# Editing a minibinder against a DUF1273 domain-containing protein

The target is a DUF1273 domain-containing protein from Desulforamulus aeronauticus DSM 10349.

Target sequence: MKEILNQLNAETAATFVAAHMDRYRFGGEEDPPHFRQTQKDLHKTVITMYRETGIYQYLIGIRPGFDLWAAEMILDIIEKNEKIELYCVLPFKNQAHKWSKKNHTRYAQILERSTGVLRFGTGTYFQNCYVSLDAFLVNHAHTLIAVSGKESKPQHHSRLMIDRARDNGNRIIFIA

Starting binder sequence: DEILEMLQAIISILYNAIYRVDEEEERAEGGGESEERRRRRERRREMLVRMLNALLREFDFEMLKRLNQ

Predicted complex (target, then binder):
């Protein structure tokens, strides 16, 4: 844990937020047509940022839906560029125990293949733990990649994460 | 851990308060609300967000202290 914290540099780290984190679930809704272009744009953004700004560390909170896809995208990029790093930030123990078998398998593989795993908090669930997790991501990754999607209004916690990134002076990159 | 529990409780209260402000904003969409009322709600939201962010910074600091032990 302490060694992972020493490896992180907020100025070279990025994180993600989606306007509707749960709408990108990969169960029976794996490839909505709108999301395919967003996927290409996100992939290009990661590669471009590495080349142009040296951002190479990705901190992801590992929620079902968008986070799982984003983590898998980073892992695919790591296979072609070993300098890219993925750090999974987990809000509590056993968060995936009620997930579908498919998503639990994806979760386990993501954790195994990642550069490091950070367990946030005491390891037990607490109310609004994801608000505190999002704040940790913003504080330790000074670039936020924000996916707006087709919806005109983000979920409240996504709006708050963007608000916090602005208050912190972080760079925000908006992807449609 | 009394410090973390206290911070979490206050963070939850502020998060829920902001959630209610955002619900008020949604109900006001479509017109009929004065500019003065809209600006008051926006100022209130901004204050709550700043308070929440300050507490989240304290929570992050306390968590980092425990992770370094």
């Amino acid at each position: 844990m302490k060694e992972i914290l020493n490896q992180l540099n907020a100025e070279t780290a990025a994180t993600f937020v989606a306007a509707h984190m749960d709408r990108y679930r990969f169960g029976g809704e794996e490839d909505p047509p709108h999301f395919r272009q967003t996927q290409k744009d996100l992939h290009k953004t990661v590669i471009t940022m590495y080349r142009e700004t040296g951002i190479y560390q990705y901190l992801i909170g590992i929620r079902p839906g968008f986070d799982l896809w984003a983590a898998e995208m980073i892992l695919d990029i790591i296979e072609k560029n070993e300098k890219i790093e993925l750090y999974c930030v987990l809000p509590f123990k056993n968060q995936a125990h009620k997930w579908s078998k498919k998503n639990h398998t994806r979760y386990a593989q993501i954790l195994e293949r990642s550069t490091g795993v950070l367990r946030f908090g005491t390891g037990t669930y607490f109310q609004n733990c994801y608000v505190s997790l999002d704040a940790f991501l913003v504080n330790h990754a000074h670039t936020l990649i924000a996916v707006s999607g087709k919806e005109s209004k983000p979920q409240h916690h996504s709006r708050l994460m963007i608000d916090r990134a602005r208050d912190n002076g972080n760079r925000i990159i908006f992807i449609a | 851990d009394e410090i973390l529990e206290m911070l979490q409780a206050i963070i939850s209260i502020l998060y829920n308060a902001i959630y209610r402000v955002d619900e008020e904003e949604e109900r006001a969409e479509g017109g009929g609300e004065s500019e003065e009322r809209r600006r008051r709600r926006e100022r209130r939201r901004e204050m709550l967000v700043r308070m929440l962010n300050a507490l989240l910074r304290e929570f992050d600091f306390e968590m980092l202290k425990r992770l370094n032990q």

Every structure here is a model, and every effect on binding comes from a computed interface score rather than a measurement.

## S12L + N53Y

The mutant S12L + N53Y scores below the starting design, which remains the current lead. Binder S12, in helix 1, originally hydrogen-bonds to target N128, while N53, in helix 2, hydrogen-bonds to target R164 and D167. Leucine has no polar tip and tyrosine is much bulkier than asparagine, so either could disturb these bonds. The mutant cannot be placed reliably on the target, leaving its contacts unknown.

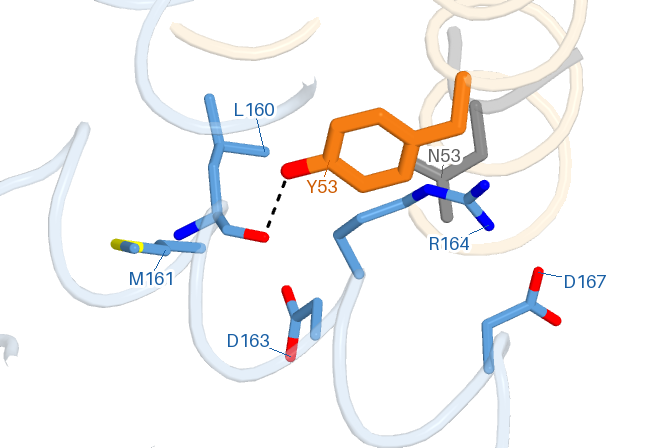
The N53Y edit, old side chain gray and new one orange, with target residues including D163, R164 and D167 in blue. Throughout, dashed lines are the polar contacts of just the one model drawn; some don't hold up in repeat predictions, and the text doesn't count them.

## L67Q

With L67Q, computed binding is essentially unchanged, and the edit is not kept. Near the end of helix 2, leucine rests against target M1 and L5. Glutamine retains M1 but exchanges L5 for a hydrogen bond to the backbone of target G121, while binder L64 loses touch with target H140. The polar gain may offset the lost packing.

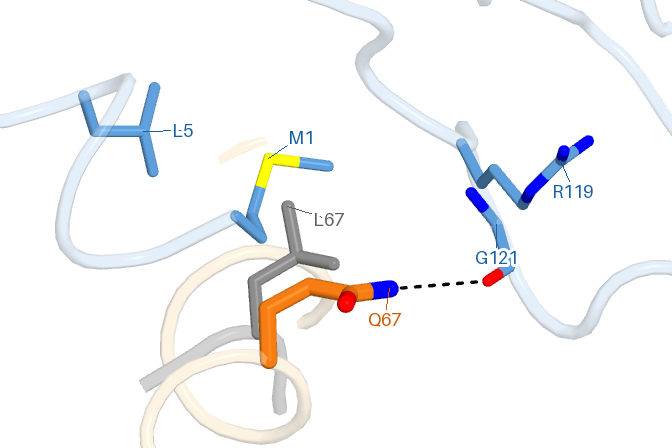
L67Q beside target M1, L5, R119 and G121.

## D22W

D22W scores level with the current lead and is set aside. The helix 1 aspartate hydrogen-bonds to target H156 and forms a salt bridge with R159, whereas tryptophan lies against target H156 and L160. Binder Y19 and E25 lose their contacts, but binder L4 reaches target T122 and binder S12 reaches target Q127. These gains apparently compensate for the lost ion pairs.

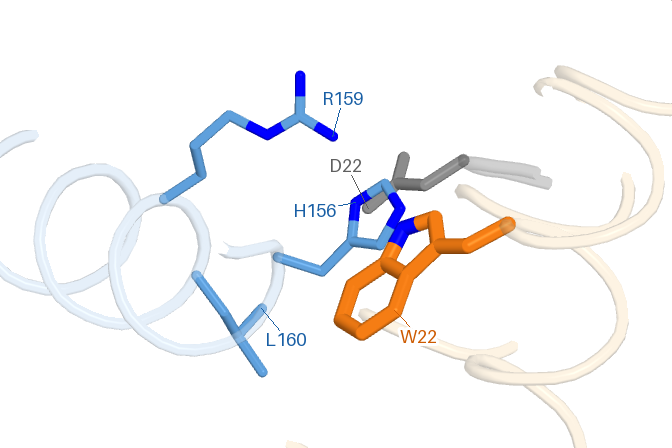
D22W with target H156, R159 and L160.

## L64F

Predicted affinity holds steady with L64F, so the current lead stands. In helix 2, leucine touches target L5 and H140, while phenylalanine touches only L5. The larger ring finds no additional partner, which may be why it brings no benefit.

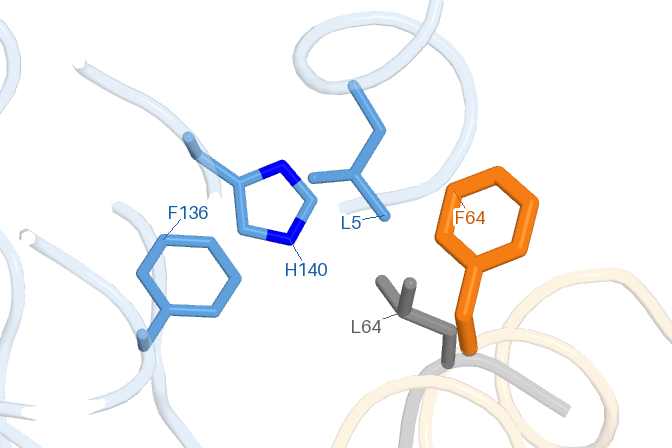
L64F near target L5, F136 and H140.

## L52M

The L52M mutant roughly ties with the current lead in silico and is not adopted. Both side chains reach from helix 2 to target L160. Methionine is nonpolar and close to leucine in volume, and it seems to serve this hydrophobic contact equally well.

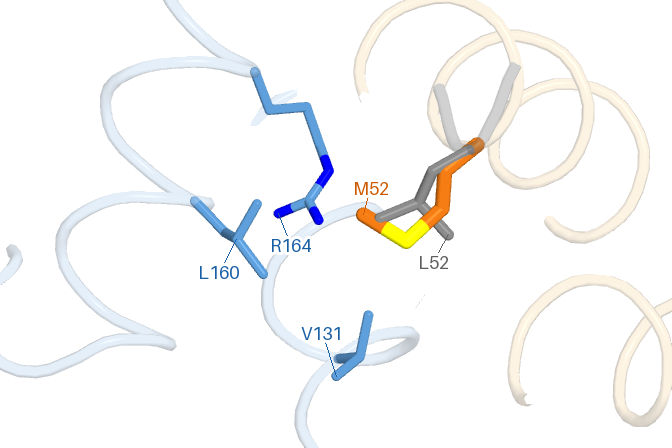
L52M among target V131, L160 and R164.

## E23D + L67F

E23D + L67F leaves computed binding about where it was, and neither edit is retained. Binder position 23 has no persistent target contact with either acid. F67 preserves the leucine's contacts with target M1 and L5 and adds F136, but binder F59 parts from target F126. One aromatic contact may simply replace another.

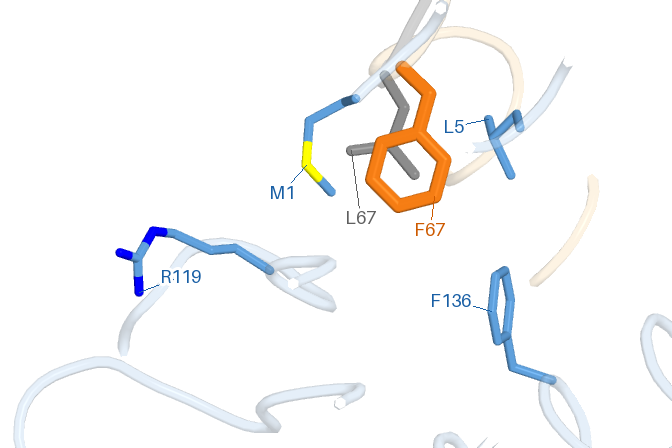
L67F with target M1, L5, R119 and F136.

## I11Y + F59N

I11Y + F59N scores far below the current lead and is dropped. Binder I11 only grazes target V131 and S132, while F59 lies against target F120, F126 and S132. No dependable bound arrangement emerges for the mutant. Tyrosine might crowd the interface, and asparagine removes a ring from an aromatic patch, but the two effects cannot be separated.

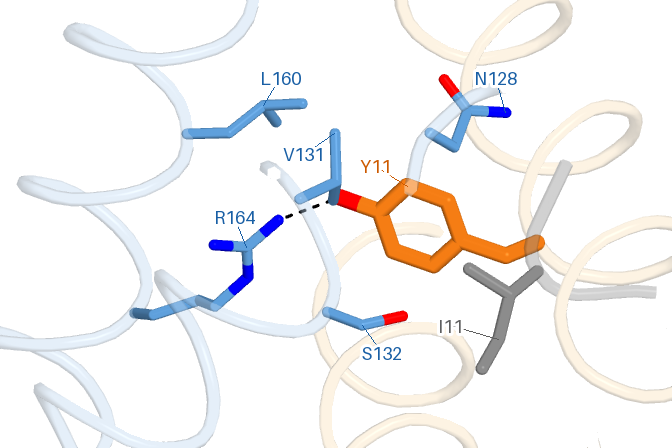
I11Y near target N128, V131 and S132.

## L56K

Predicted affinity decreases sharply with L56K, and leucine stays. From the middle of the helix 2 binding face, L56 contacts target V131, S132, A135 and R164. The mutant's placement is uncertain, but lysine would presumably bring a charge into a partly nonpolar site, shedding water next to an arginine that repels it.

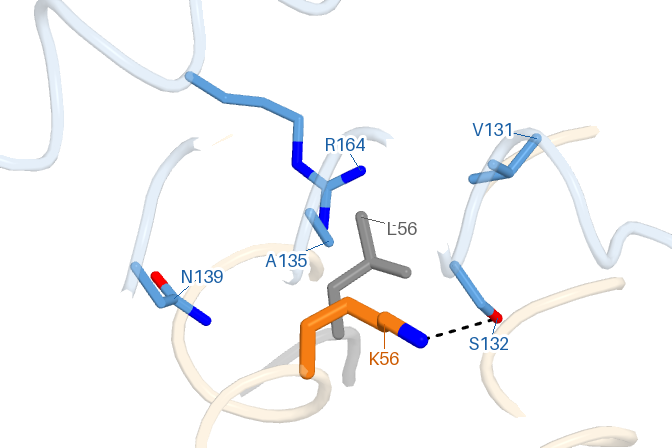
L56K amid target V131, S132, A135 and R164.

## Q8R + F59H

Q8R + F59H outperforms the starting design in silico and becomes the current lead. In helix 1, R8 lies against target F126, as glutamine did. In helix 2, H59 keeps the phenylalanine's contact with target F120 but not those with F126 and S132. Histidine offers a smaller, more polar ring, and arginine a longer chain. With no new partner appearing, the contacts do not explain the gain, and neither edit can be credited alone.

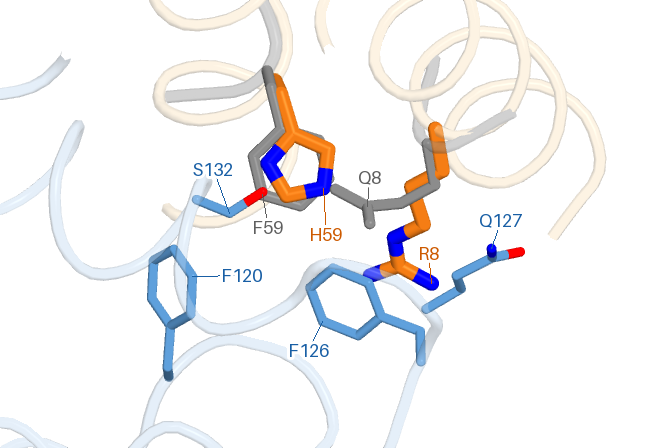
F59H and Q8R with target F120, F126, Q127 and S132.

## D22Q + R57P

The mutant D22Q + R57P is far inferior by the score and is discarded. Glutamine lacks the charge that pairs binder D22 with target R159, although D22W lost that charge without penalty. Binder R57 only brushes target N139 and N168, but proline lacks a backbone NH and tends to break helices. Distortion of helix 2 is therefore a plausible cause, though there is no trustworthy model of the complex to confirm it.

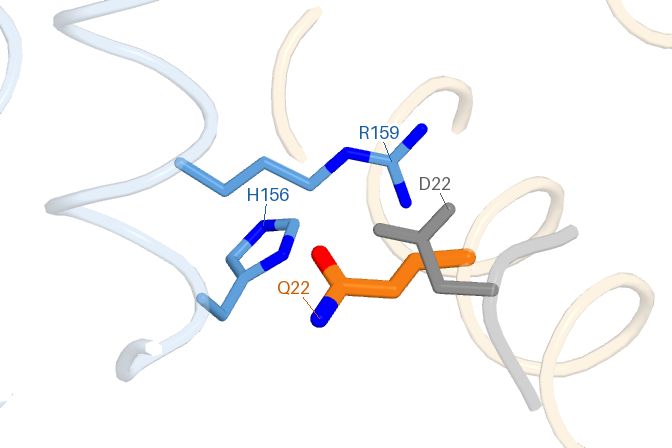
D22Q beside target H156 and R159.

## Y19F + D60I

Computed binding goes down steeply with Y19F + D60I, leaving the current lead in place. Before editing, binder Y19 touches target H156 and binder D60 hydrogen-bonds to target H140; afterwards, the binding geometry is unresolved. Phenylalanine keeps the ring, whereas the isoleucine side chain cannot hydrogen-bond at all. D60I is thus the likelier cause, although it is not tested alone.

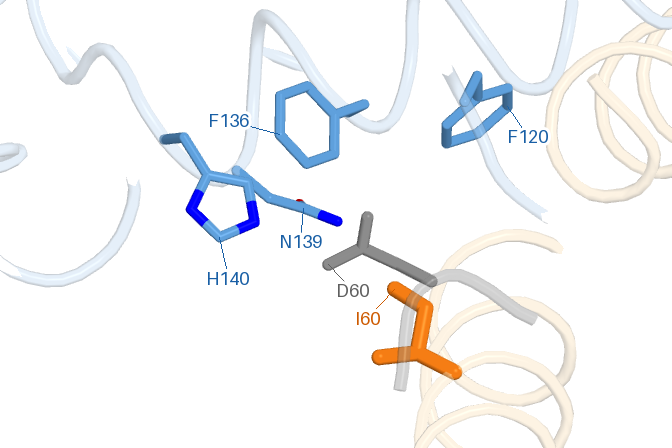
D60I, overlaid on the earlier design's pose, with target F120, F136, N139 and H140.

## D60E

Predicted affinity increases with D60E, which joins Q8R and F59H in the current lead. Aspartate bonds only to target H140. Glutamate hydrogen-bonds to both N139 and H140 and also rests against target F120 and F136. One extra methylene seems to give the carboxylate the reach this site needs, outweighing the packing lost by binder L56, H59 and L64.

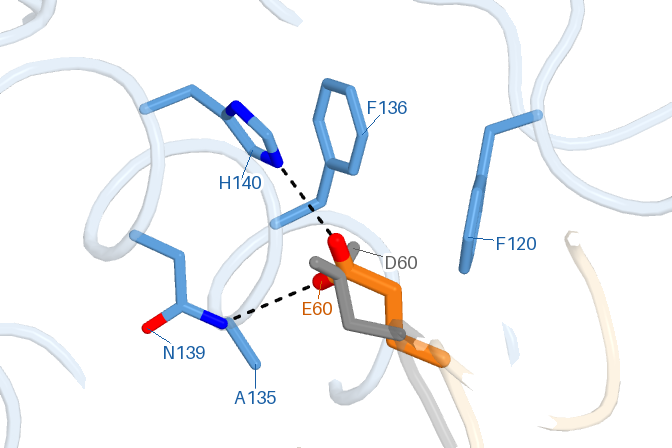
D60E among target F120, F136, N139 and H140.

## I18R

I18R underperforms the current lead in silico by a wide margin and is rejected. The helix 1 isoleucine sits against target H156 and L160. The mutant has no well-defined position on the target, but a long cationic side chain probably suits neither the nonpolar surface of L160 nor the charge of nearby target R159.

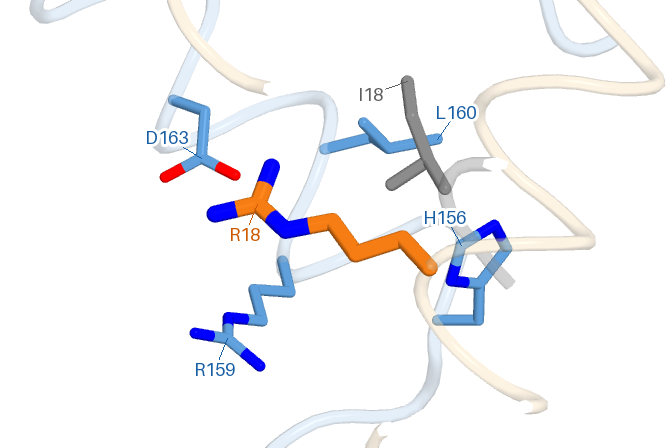
I18R, overlaid on the earlier design's pose, with target H156, R159, L160 and D163.

## R45F + L67F

R45F + L67F scores far below the current lead and goes no further. Binder R45, in helix 2, forms a salt bridge with target D163 despite lying against the like-charged target R159. Phenylalanine touches both but cannot form an ion pair. At binder position 67, where leucine now makes only glancing contact, phenylalanine meets target M1 and G121, and binder V49 and L56 gain contact with target R164. Since L67F appeared earlier in a neutral mutant, suspicion falls on the lost salt bridge.

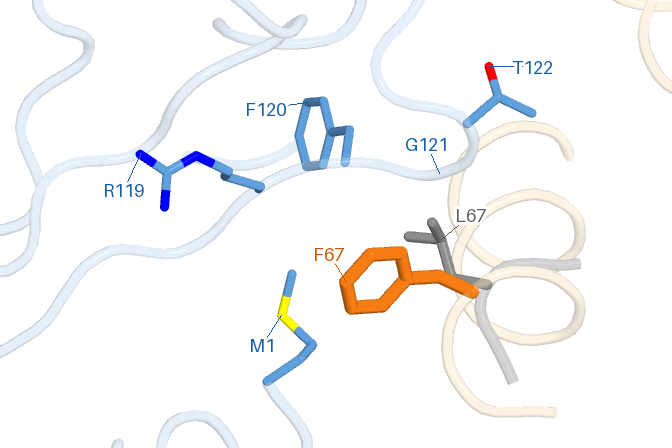
L67F near target M1, R119, G121 and T122.

## R57D + L67Q

The mutant R57D + L67Q is superior by the score, and both edits enter the current lead. Binder position 57 trades a hydrogen bond to target N168 for a salt bridge with target R164. Q67 replaces a loosely engaged leucine, touching target M1 and hydrogen-bonding to the backbone of target R119 and F120. The earlier neutrality of L67Q points toward the charge reversal, but the glutamine has different partners here, so either edit may contribute.

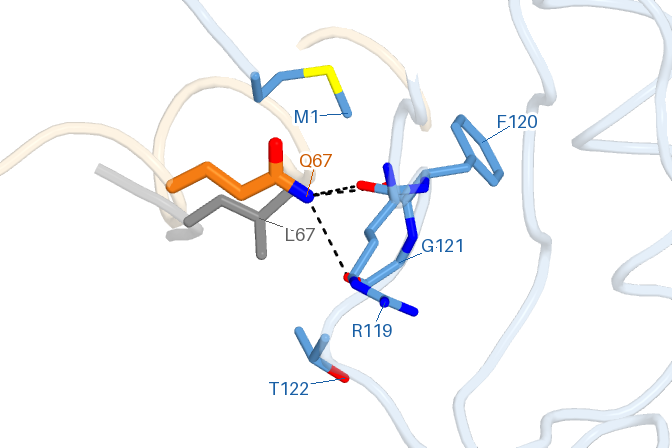
L67Q with target M1, R119, F120 and G121.

## R45K

With R45K, computed binding goes down, and arginine is retained. Lysine remains near the positive charge of target R159, yet loses both the packing against it and the salt bridge to target D163. Binder S12 also loses a hydrogen bond to target Q127. Charge alone appears insufficient here: the reach and flat, branched tip of arginine probably matter too.

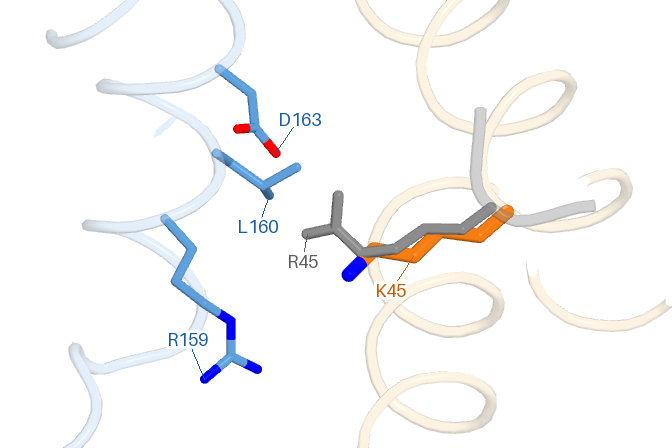
R45K beside target R159, L160 and D163.

## S12N + E58A

S12N + E58A scores on a par with the current lead and is not carried forward. Like serine, binder N12 hydrogen-bonds to target Q127 and N128, and it adds packing against Q127. Binder position 58 has no lasting target contact in either form, while binder Q67 loses its bond to the backbone of target F120. Either small polar residue seems adequate at position 12.

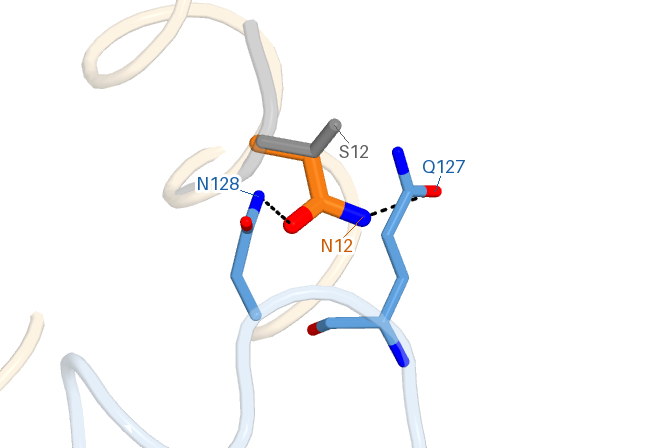
S12N with target Q127 and N128.

## Q8R + R57D + F59H + D60E + L67Q

The best design overall carries these five edits. It scores far above the starting design, and its interface is predicted with confidence.

Final binder sequence: DEILEMLRAIISILYNAIYRVDEEEERAEGGGESEERRRRRERRREMLVRMLNALLDEHEFEMLKRQNQ

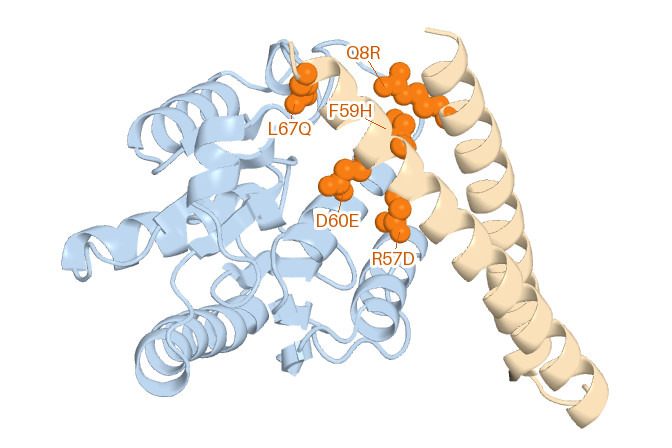
The final complex, with the target pale blue, the binder pale orange and the side chains that differ from the start as orange spheres.

## What this target wants from a binder

The predictions favor a hydrophobic center, with binder L56 against target V131 and A135, and binder Y15, I18 and L52 around target L160. Methionine also serves at position 52. Target F120 and F126 are covered by binder R8, H59 and M63, with the first two favored as a pair.

Around this center, the models favor polar side chains of suitable charge and length. Binder E60 reaches target N139 and H140, binder R45 pairs with target D163, and binder N53 and D57 engage target R164. Serine or asparagine at binder position 12 suits target Q127 and N128. Binder positions 22 and 67 are more permissive, accepting either polar contacts or nonpolar packing.

The predictions argue against positive charge at binder positions 18 and 56, and against shortening R45 to lysine. Paired edits also warn, less certainly, against proline in helix 2, nonpolar residues at 12, 45 and 60, tyrosine at 11 and 53, and loss of the ring at 59. Added aromatic bulk never raises predicted affinity in these mutants; the gains come with polar edits that leave the hydrophobic center intact.